Q: The target is a bacterial phage-related protein with this sequence: MTGAMSEWDAHFINELAEAEFEALPIDIRAKLTRALDLLRAKGITVLAMPLARHVEGKVWELRATGRDGIGRSLYVAASGRRLLILRSFIKKTQKTPRVEIEIALKRLSEVE

The starting minibinder has this sequence: DYIMTGEELKKFNKFLAEAKRLAKEKGVSLDFVKSYEQQAKEADSFKSVVAIFANPFFLIKQQ

This is the structural model for those sequences.
């Protein structure tokens, strides 16, 4: 039954991370929102390539290709089966820019 | 770029074998494990390989 809820949920680390996600182009935002809905419905096993990629240390990214580039939401798995979104952005490159990783890591350090 | 040493490859194969065992035990598709194997083979360092297999599915711990 696809309606069985998993114990996994997703949260934004802060209001800025939420605003960045909401500011993504609408096609990208819709795809990433659907990915989070699937996480809530089915649990962490939905987080596989091409949707999810490891970046560095505990940091992973959700990816969605849109009209204007590749949208990404950098995240960590946090206690209590929570996916914590640290930073959202759009770039045309395949590799996540170092500056984006550093922003995400800084935000994570500020709450830990 | 980065290429695993013989020792690192041995550890990687152990991680992969354990991931496959856990997936079968939990009734999860081996395609999920293949996603992690592919990412580990594309990793830039062994630290990343270890981090990939430290995914919450394989450890199932509260942090």
């Amino acid at each position: 039954m696809t309606g069985a809820m998993s114990e996994w949920d997703a949260h934004f680390i802060n209001e800025l991370a939420e605003a960045e996600f909401e500011a993504l182009p609408i096609d990208i935002r819709a795809k990433l929102t659907r990915a989070l809905d699937l996480l809530r419905a089915k649990g962490i096993t939905v987080l596989a390539m091409p949707l999810a990629r490891h970046v560095e240390g505990k940091v992973w990214e959700l990816r969605a290709t849109g009209r204007d580039g590749i949208g990404r939401s950098l995240y960590v798995a946090a206690s209590g089966r929570r996916l914590l979104i640290l930073r959202s952005f759009i770039k045309k490159t395949q590799k996540t820019p170092r500056v984006e990783i550093e922003i995400a890591l800084k935000r994570l350090s500020e709450v830990e | 770029d980065y290429i695993m040493t013989g020792e690192e490859l041995k550890k990687f194969n152990k991680f992969l074998a354990e991931a496959k065992r856990l997936a079968k035990e939990k009734g999860v598709s081996l395609d999920f494990v293949k996603s992690y194997e592919q990412q580990a083979k594309e990793a830039d360092s062994f630290k990343s390989v270890v981090a990939i297999f430290a995914n919450p599915f394989f450890l199932i711990k509260q942090q």

A: All the structures and changes in binding discussed here are predictions, not measurements.

Q: The binder's Ile52, in helix 3, rests against the target's His54. How does I52K change binding?

A: It is predicted to erode binding, and the design has no reliable placement on the target. A charged, flexible lysine is probably a poor substitute for a compact nonpolar group against the histidine ring. The starting design remains the running best.

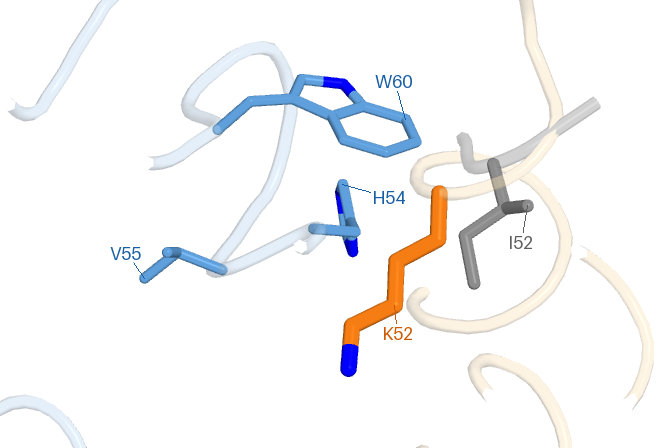
I52K is overlaid on the earlier pose, with the old side chain in gray, the new one in orange and the target's His54, Val55 and Trp60 in blue. These views use one predicted model apiece and draw its polar contacts as dashes; a bond that most other predictions lack is treated as absent in the text.

Q: Ser35, in binder helix 2, touches the target's Ala48 and hydrogen bonds to the backbone of its Met49. What impact does S35A have on binding strength?

A: Predicted strength decreases sharply, and no clear binding arrangement emerges. Alanine lacks serine's hydroxyl, so the loss of that hydrogen bond is the likely cause.

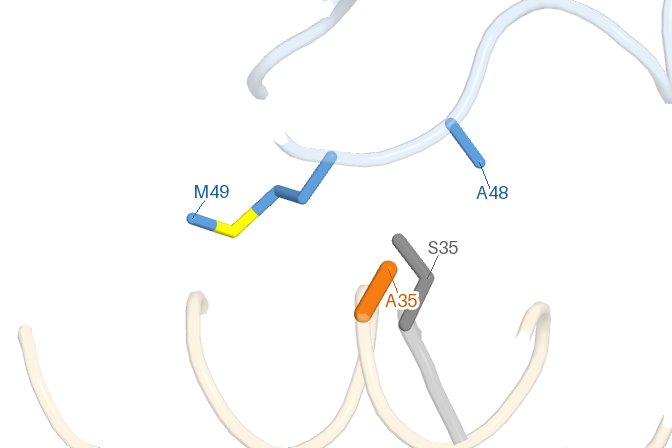
S35A is shown with the target's Ala48 and Met49.

Q: The binder's Phe32, also in helix 2, lies against the target's Thr45. Is it true that F32A would leave binding unaffected?

A: No, modelled binding drops steeply, and the binder's position becomes uncertain. A methyl group presumably cannot cover the surface that the aromatic ring does.

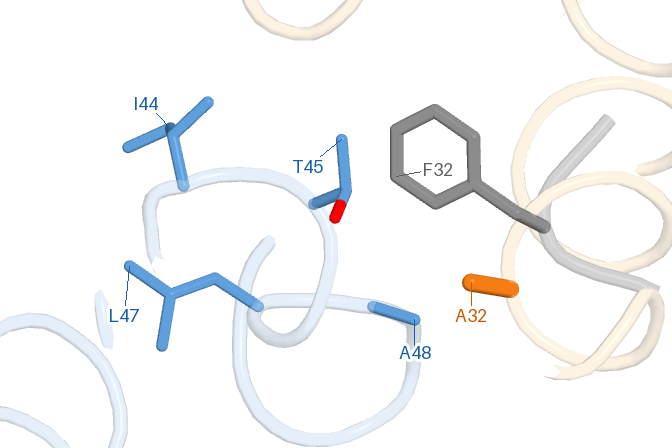
F32A is shown with the target's Ile44, Thr45, Leu47 and Ala48.

Q: Glu42, in binder helix 2, forms a salt bridge with the target's Arg53. Is binding preserved with E42F?

A: No, it is predicted to be greatly reduced, with no dependable pose. Phenylalanine removes the charge pairing and adds a bulky ring, and either change could be responsible.

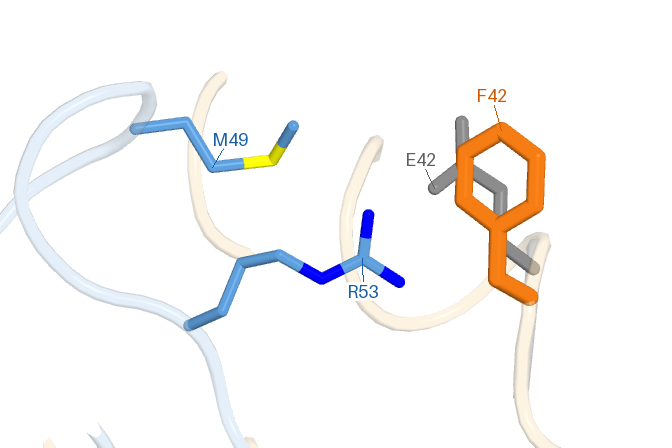
E42F is overlaid on the earlier pose beside the target's Met49 and Arg53.

Q: Returning to the binder's Phe32 and its contact with the target's Thr45, does F32N leave binding better or worse than the running best?

A: Far worse in the prediction, and the contacts cannot be read with confidence. Both alanine and the polar asparagine fall short, which suggests that this position needs a large nonpolar surface.

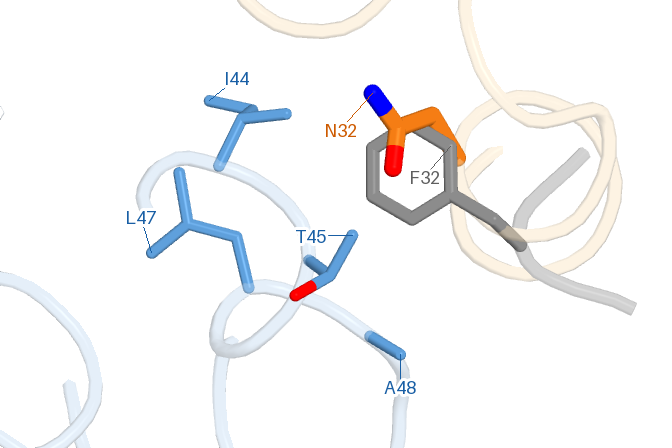
F32N is shown with the target's Ile44, Thr45, Leu47 and Ala48.

Q: Gln62, near the end of binder helix 3, makes no consistent contact with the target. What does Q62N do to binding?

A: It boosts predicted binding, and this design becomes the running best. Asn62 makes no consistent contact either, but the binder's Tyr36 gains a hydrogen bond to the backbone of the target's Leu47. The shorter amide may help indirectly, by changing how the binder sits.

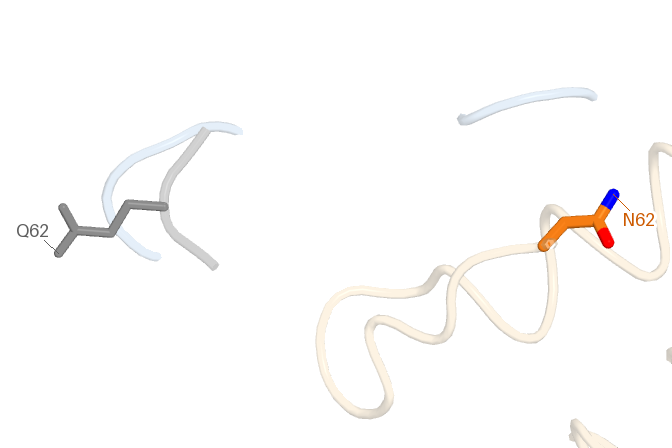
Q62N is shown with the old binder overlaid on the new pose and no target residue close enough to draw.

Q: In this running best, the binder's Ser35 touches the target's Ala48 and Met49 and still hydrogen bonds to the Met49 backbone. What is the impact of S35A here?

A: Computed binding strength again decreases sharply, leaving no trustworthy pose. The same result in two backgrounds supports the idea that the hydroxyl anchors helix 2, so Ser35 stays.

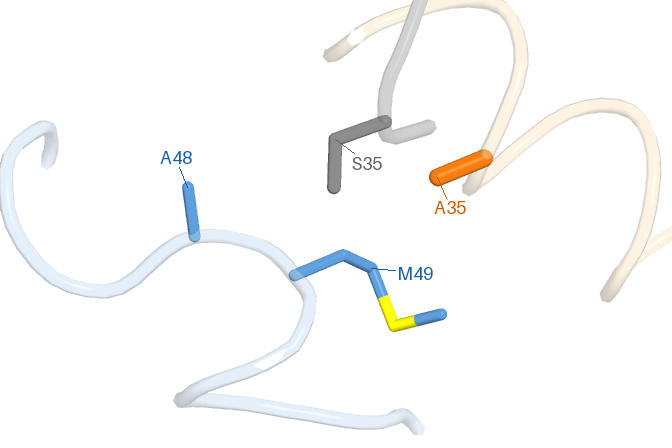
S35A is shown beside the target's Ala48 and Met49.

Q: Lys26, in binder helix 1, has no lasting contact with the target. Would K26R leave binding unaffected?

A: No, binding is expected to drop. Arg26 makes no lasting contact either, while the binder's Phe57 loses touch with the target's Thr45. The charge is unchanged, and the contacts do not explain how the effect reaches the interface.

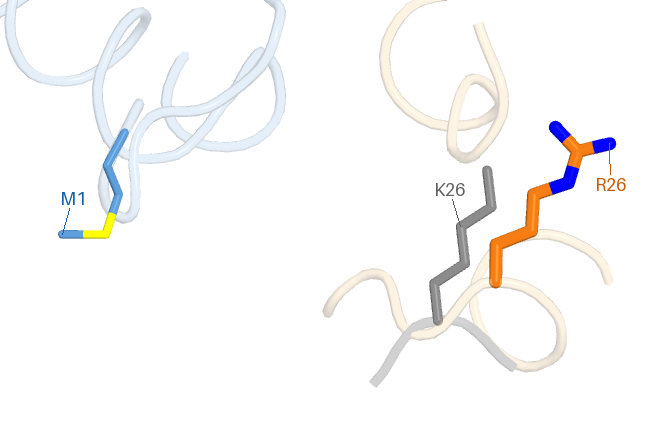
K26R is shown with the target's Met1.

Q: The binder's Ile52 now lies against both His54 and Trp60 of the target. Is binding preserved with I52M?

A: No, predicted binding is much reduced, and the design cannot be placed reliably. Methionine is nonpolar, so that property alone is not enough. Like lysine, it is long and unbranched, which suggests that these two rings favor isoleucine's compact, branched shape.

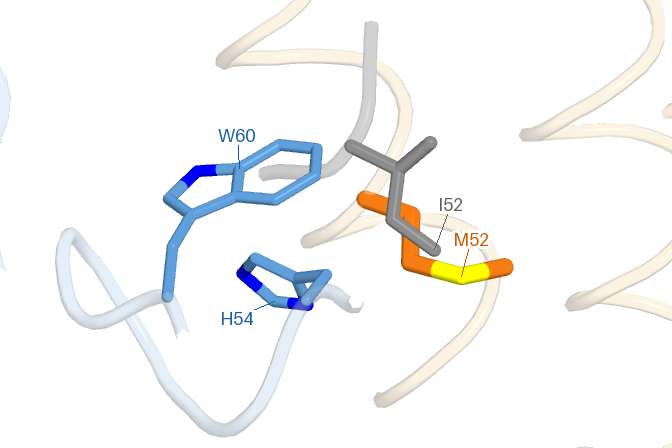
I52M is shown with the target's His54 and Trp60.

Q: Asp44 sits in the binder's loop between helices 2 and 3, without a stable target contact. Is binding better or worse with D44E?

A: Far better, by prediction, and D44E + Q62N becomes the running best. Glu44 has no stable contact itself, but the pose shifts. The binder's Phe32 now reaches the target's Ile44, and its Gln39 and Asn55 meet the target's Trp60. In exchange, binder residues Val28, Phe32 and Pro56 lose their respective contacts with the target's Thr45, Ala48 and Trp8. The gain may come from this reseating, though it is unclear why one extra methylene brings it about.

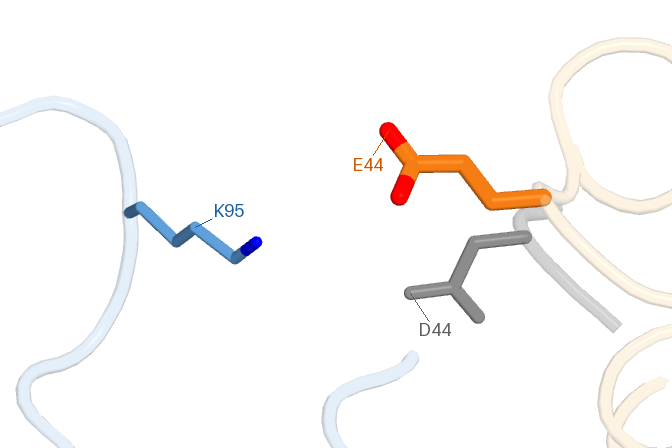
D44E is shown with the target's Lys95.

Q: Gln39, in binder helix 2, touches the target's Met49 and Trp60 and hydrogen bonds to the backbone of its Ala52 and His54. How does Q39L change binding?

A: It severely erodes modelled binding, and no convincing pose remains. Leucine offers nonpolar bulk but has no side-chain amide, so it probably leaves the backbone groups of this target strand without partners.

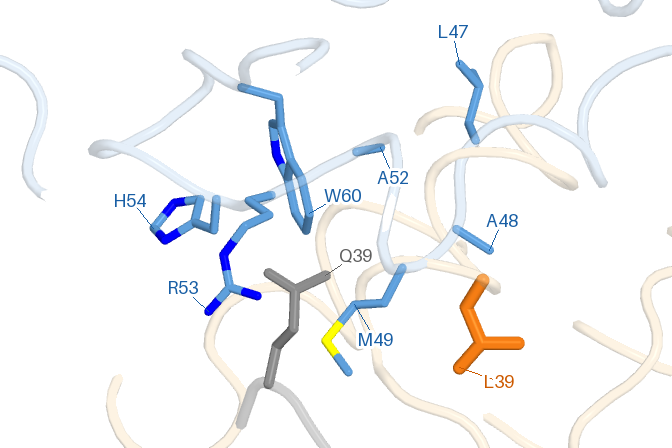
Q39L is overlaid on the earlier pose among the target's Leu47, Ala48, Met49, Ala52, Arg53, His54 and Trp60.

Q: Ala51, in binder helix 3, touches Gly57 in a target loop. What impact does A51Y have on binding strength?

A: Predicted strength increases, making D44E + A51Y + Q62N the running best. Tyr51 touches the same residue. Because glycine has no side chain, its backbone is accessible, and a flat ring may cover more of it than a methyl group can.

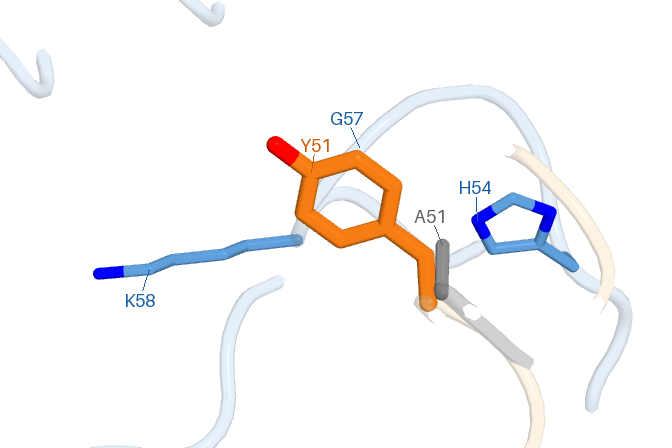
A51Y is shown with the target's His54, Gly57 and Lys58.

Q: Phe58, in binder helix 3, covers Ala77 and Ala78 on a target strand. Is it true that F58M would leave binding unaffected?

A: No, computed binding drops. Met58 keeps the contact with Ala77 but loses Ala78, and a new hydrogen bond from the binder's Gln63 to the backbone of the target's Ile44 does not compensate. A broad ring seems to span the two small residues better than a narrow chain.

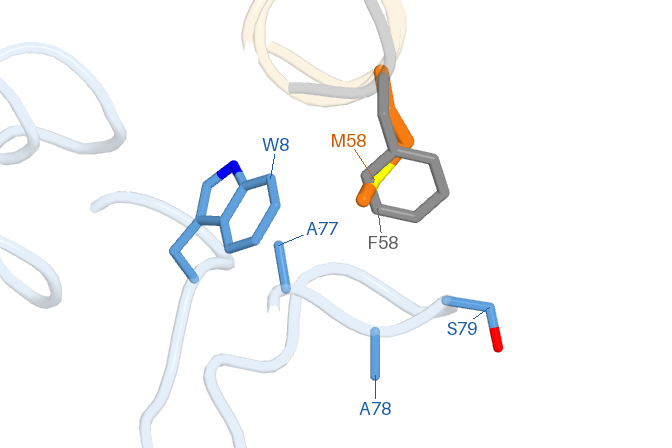
F58M is shown with the target's Trp8, Ala77, Ala78 and Ser79.

Q: Ile60, in binder helix 3, only grazes the target's Ile44. Is binding preserved with I60W?

A: No, it is predicted to fall a long way. Trp60 meets the target's Arg81, binder residues Val28 and Tyr51 pick up the target's Thr45 and Lys58 respectively, and the binder's Glu44 forms a salt bridge with the target's Lys95. However, the binder's Gln39 loses its hydrogen bond to the target's Ala52, while its Asn55 and Phe58 leave the target's Trp60 and Ala77. The bulky indole appears to trade valuable contacts for less useful ones.

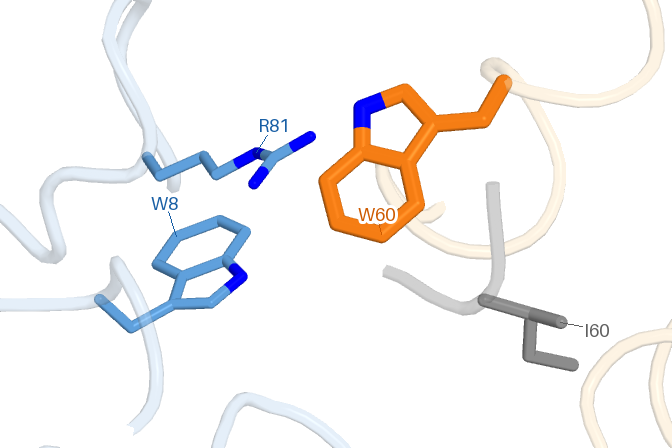
I60W is shown near the target's Trp8 and Arg81, with the old binder overlaid on the new pose.

Q: In the running best, the backbone of the binder's Asn62 now hydrogen bonds to the target's Arg81. Is binding better or worse with N62V?

A: Much worse, as modelled. Val62 holds no steady contact, and binder residues Phe32, Asn55 and Phe58 part from the target's Ile44, Trp60 and Ala77, respectively. Earlier contacts return, linking the binder's Val28, Phe32 and Glu42 to the target's Thr45, Ala48 and Arg53, but they do not make up the loss. Since asparagine also outperforms glutamine, its short polar side chain may favor a useful backbone shape at this helix end.

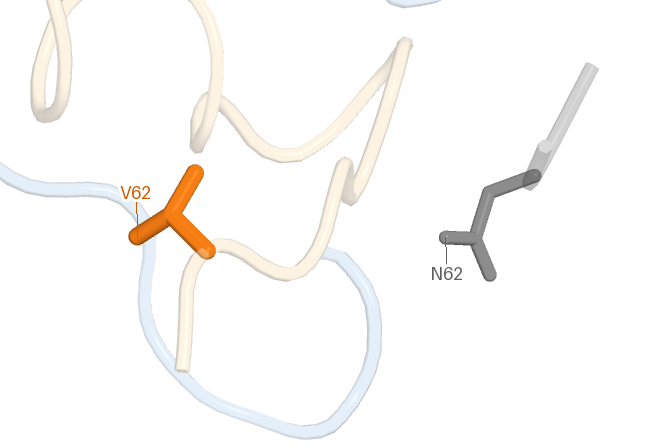
N62V is shown with the old binder overlaid on the new pose and no target residue near enough to draw.

Q: The binder's Phe32 rests on Ile44 and Thr45 in a target helix. How does F32Y change binding?

A: It erodes predicted binding badly. Tyr32 keeps both contacts, but the binder's Leu59 loses the target's Leu47. The added hydroxyl may be hard to accommodate in a snug, largely nonpolar site. Together with the alanine and asparagine designs, this points to a need for both phenylalanine's size and its lack of polarity.

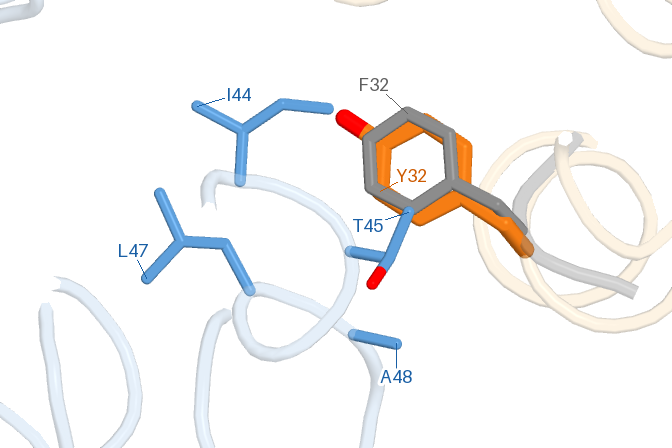
F32Y is shown with the target's Ile44, Thr45, Leu47 and Ala48.

Q: Lys14, in binder helix 1, makes no regular contact with the target. What is the impact of K14E?

A: Predicted binding strength is essentially unaffected, and the mutation is not carried forward. Glu14 also stays clear of the target, which is probably why the charge reversal matters so little.

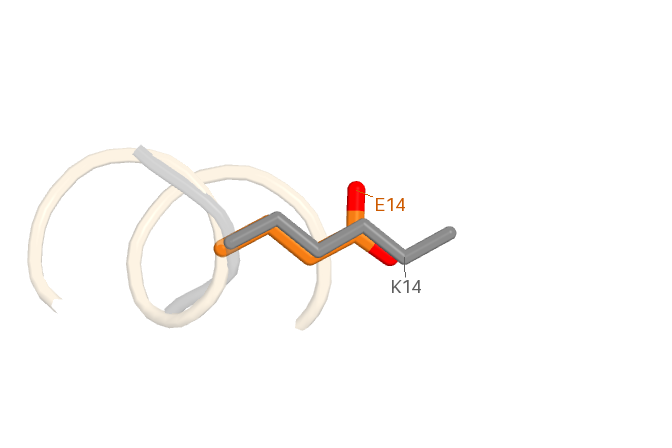
K14E is shown with no target residue close enough to draw.

Q: Which design is best overall?

A: It is D44E + A51Y + Q62N, which is predicted to bind far better than the starting design and has a confidently modelled interface. Its sequence is: DYIMTGEELKKFNKFLAEAKRLAKEKGVSLDFVKSYEQQAKEAESFKSVVYIFANPFFLIKNQ

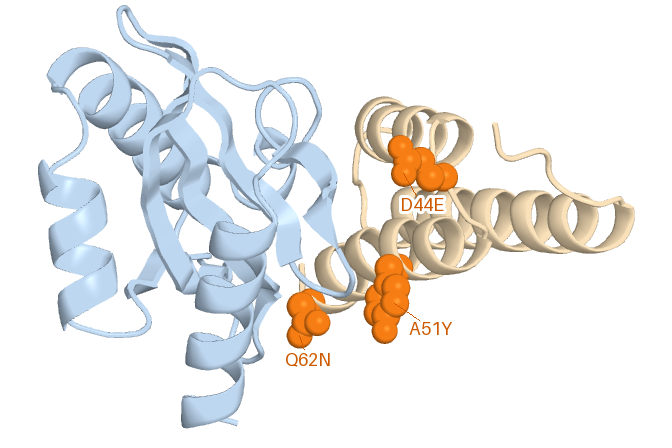
The whole final complex is shown with the target in pale blue, the binder in pale orange and the side chains changed by D44E + A51Y + Q62N as orange spheres.

Q: What does this target want from a binder?

A: The predictions favor a helix 2 that hydrogen bonds to the target's backbone, using the hydroxyls of Ser35 and Tyr36 for the target's Met49 and Leu47, and the amide of Gln39 for its Ala52 and His54. Beside them, binder position 32 does best with a nonpolar phenyl ring against the target's Ile44 and Thr45.

On helix 3, they favor an aromatic Tyr51 over the target's Gly57, a branched Ile52 against its His54 and Trp60, and a broad Phe58 across its Ala77 and Ala78. The binder's Asn55, Leu59 and Gln63 add further contacts, though no mutation tests them. Its Glu44 and Asn62 are favored too, apparently for their influence on the pose.

The predictions argue against removing the polar groups at binder positions 35 and 39, shrinking or hydroxylating Phe32, and putting flexible chains at 52 or 58. They also disfavor arginine at 26, tryptophan at 60, valine at 62 and, at least in the starting design, phenylalanine at 42. New contacts, even salt bridges, do not appear to pay when they come at the expense of the central ones.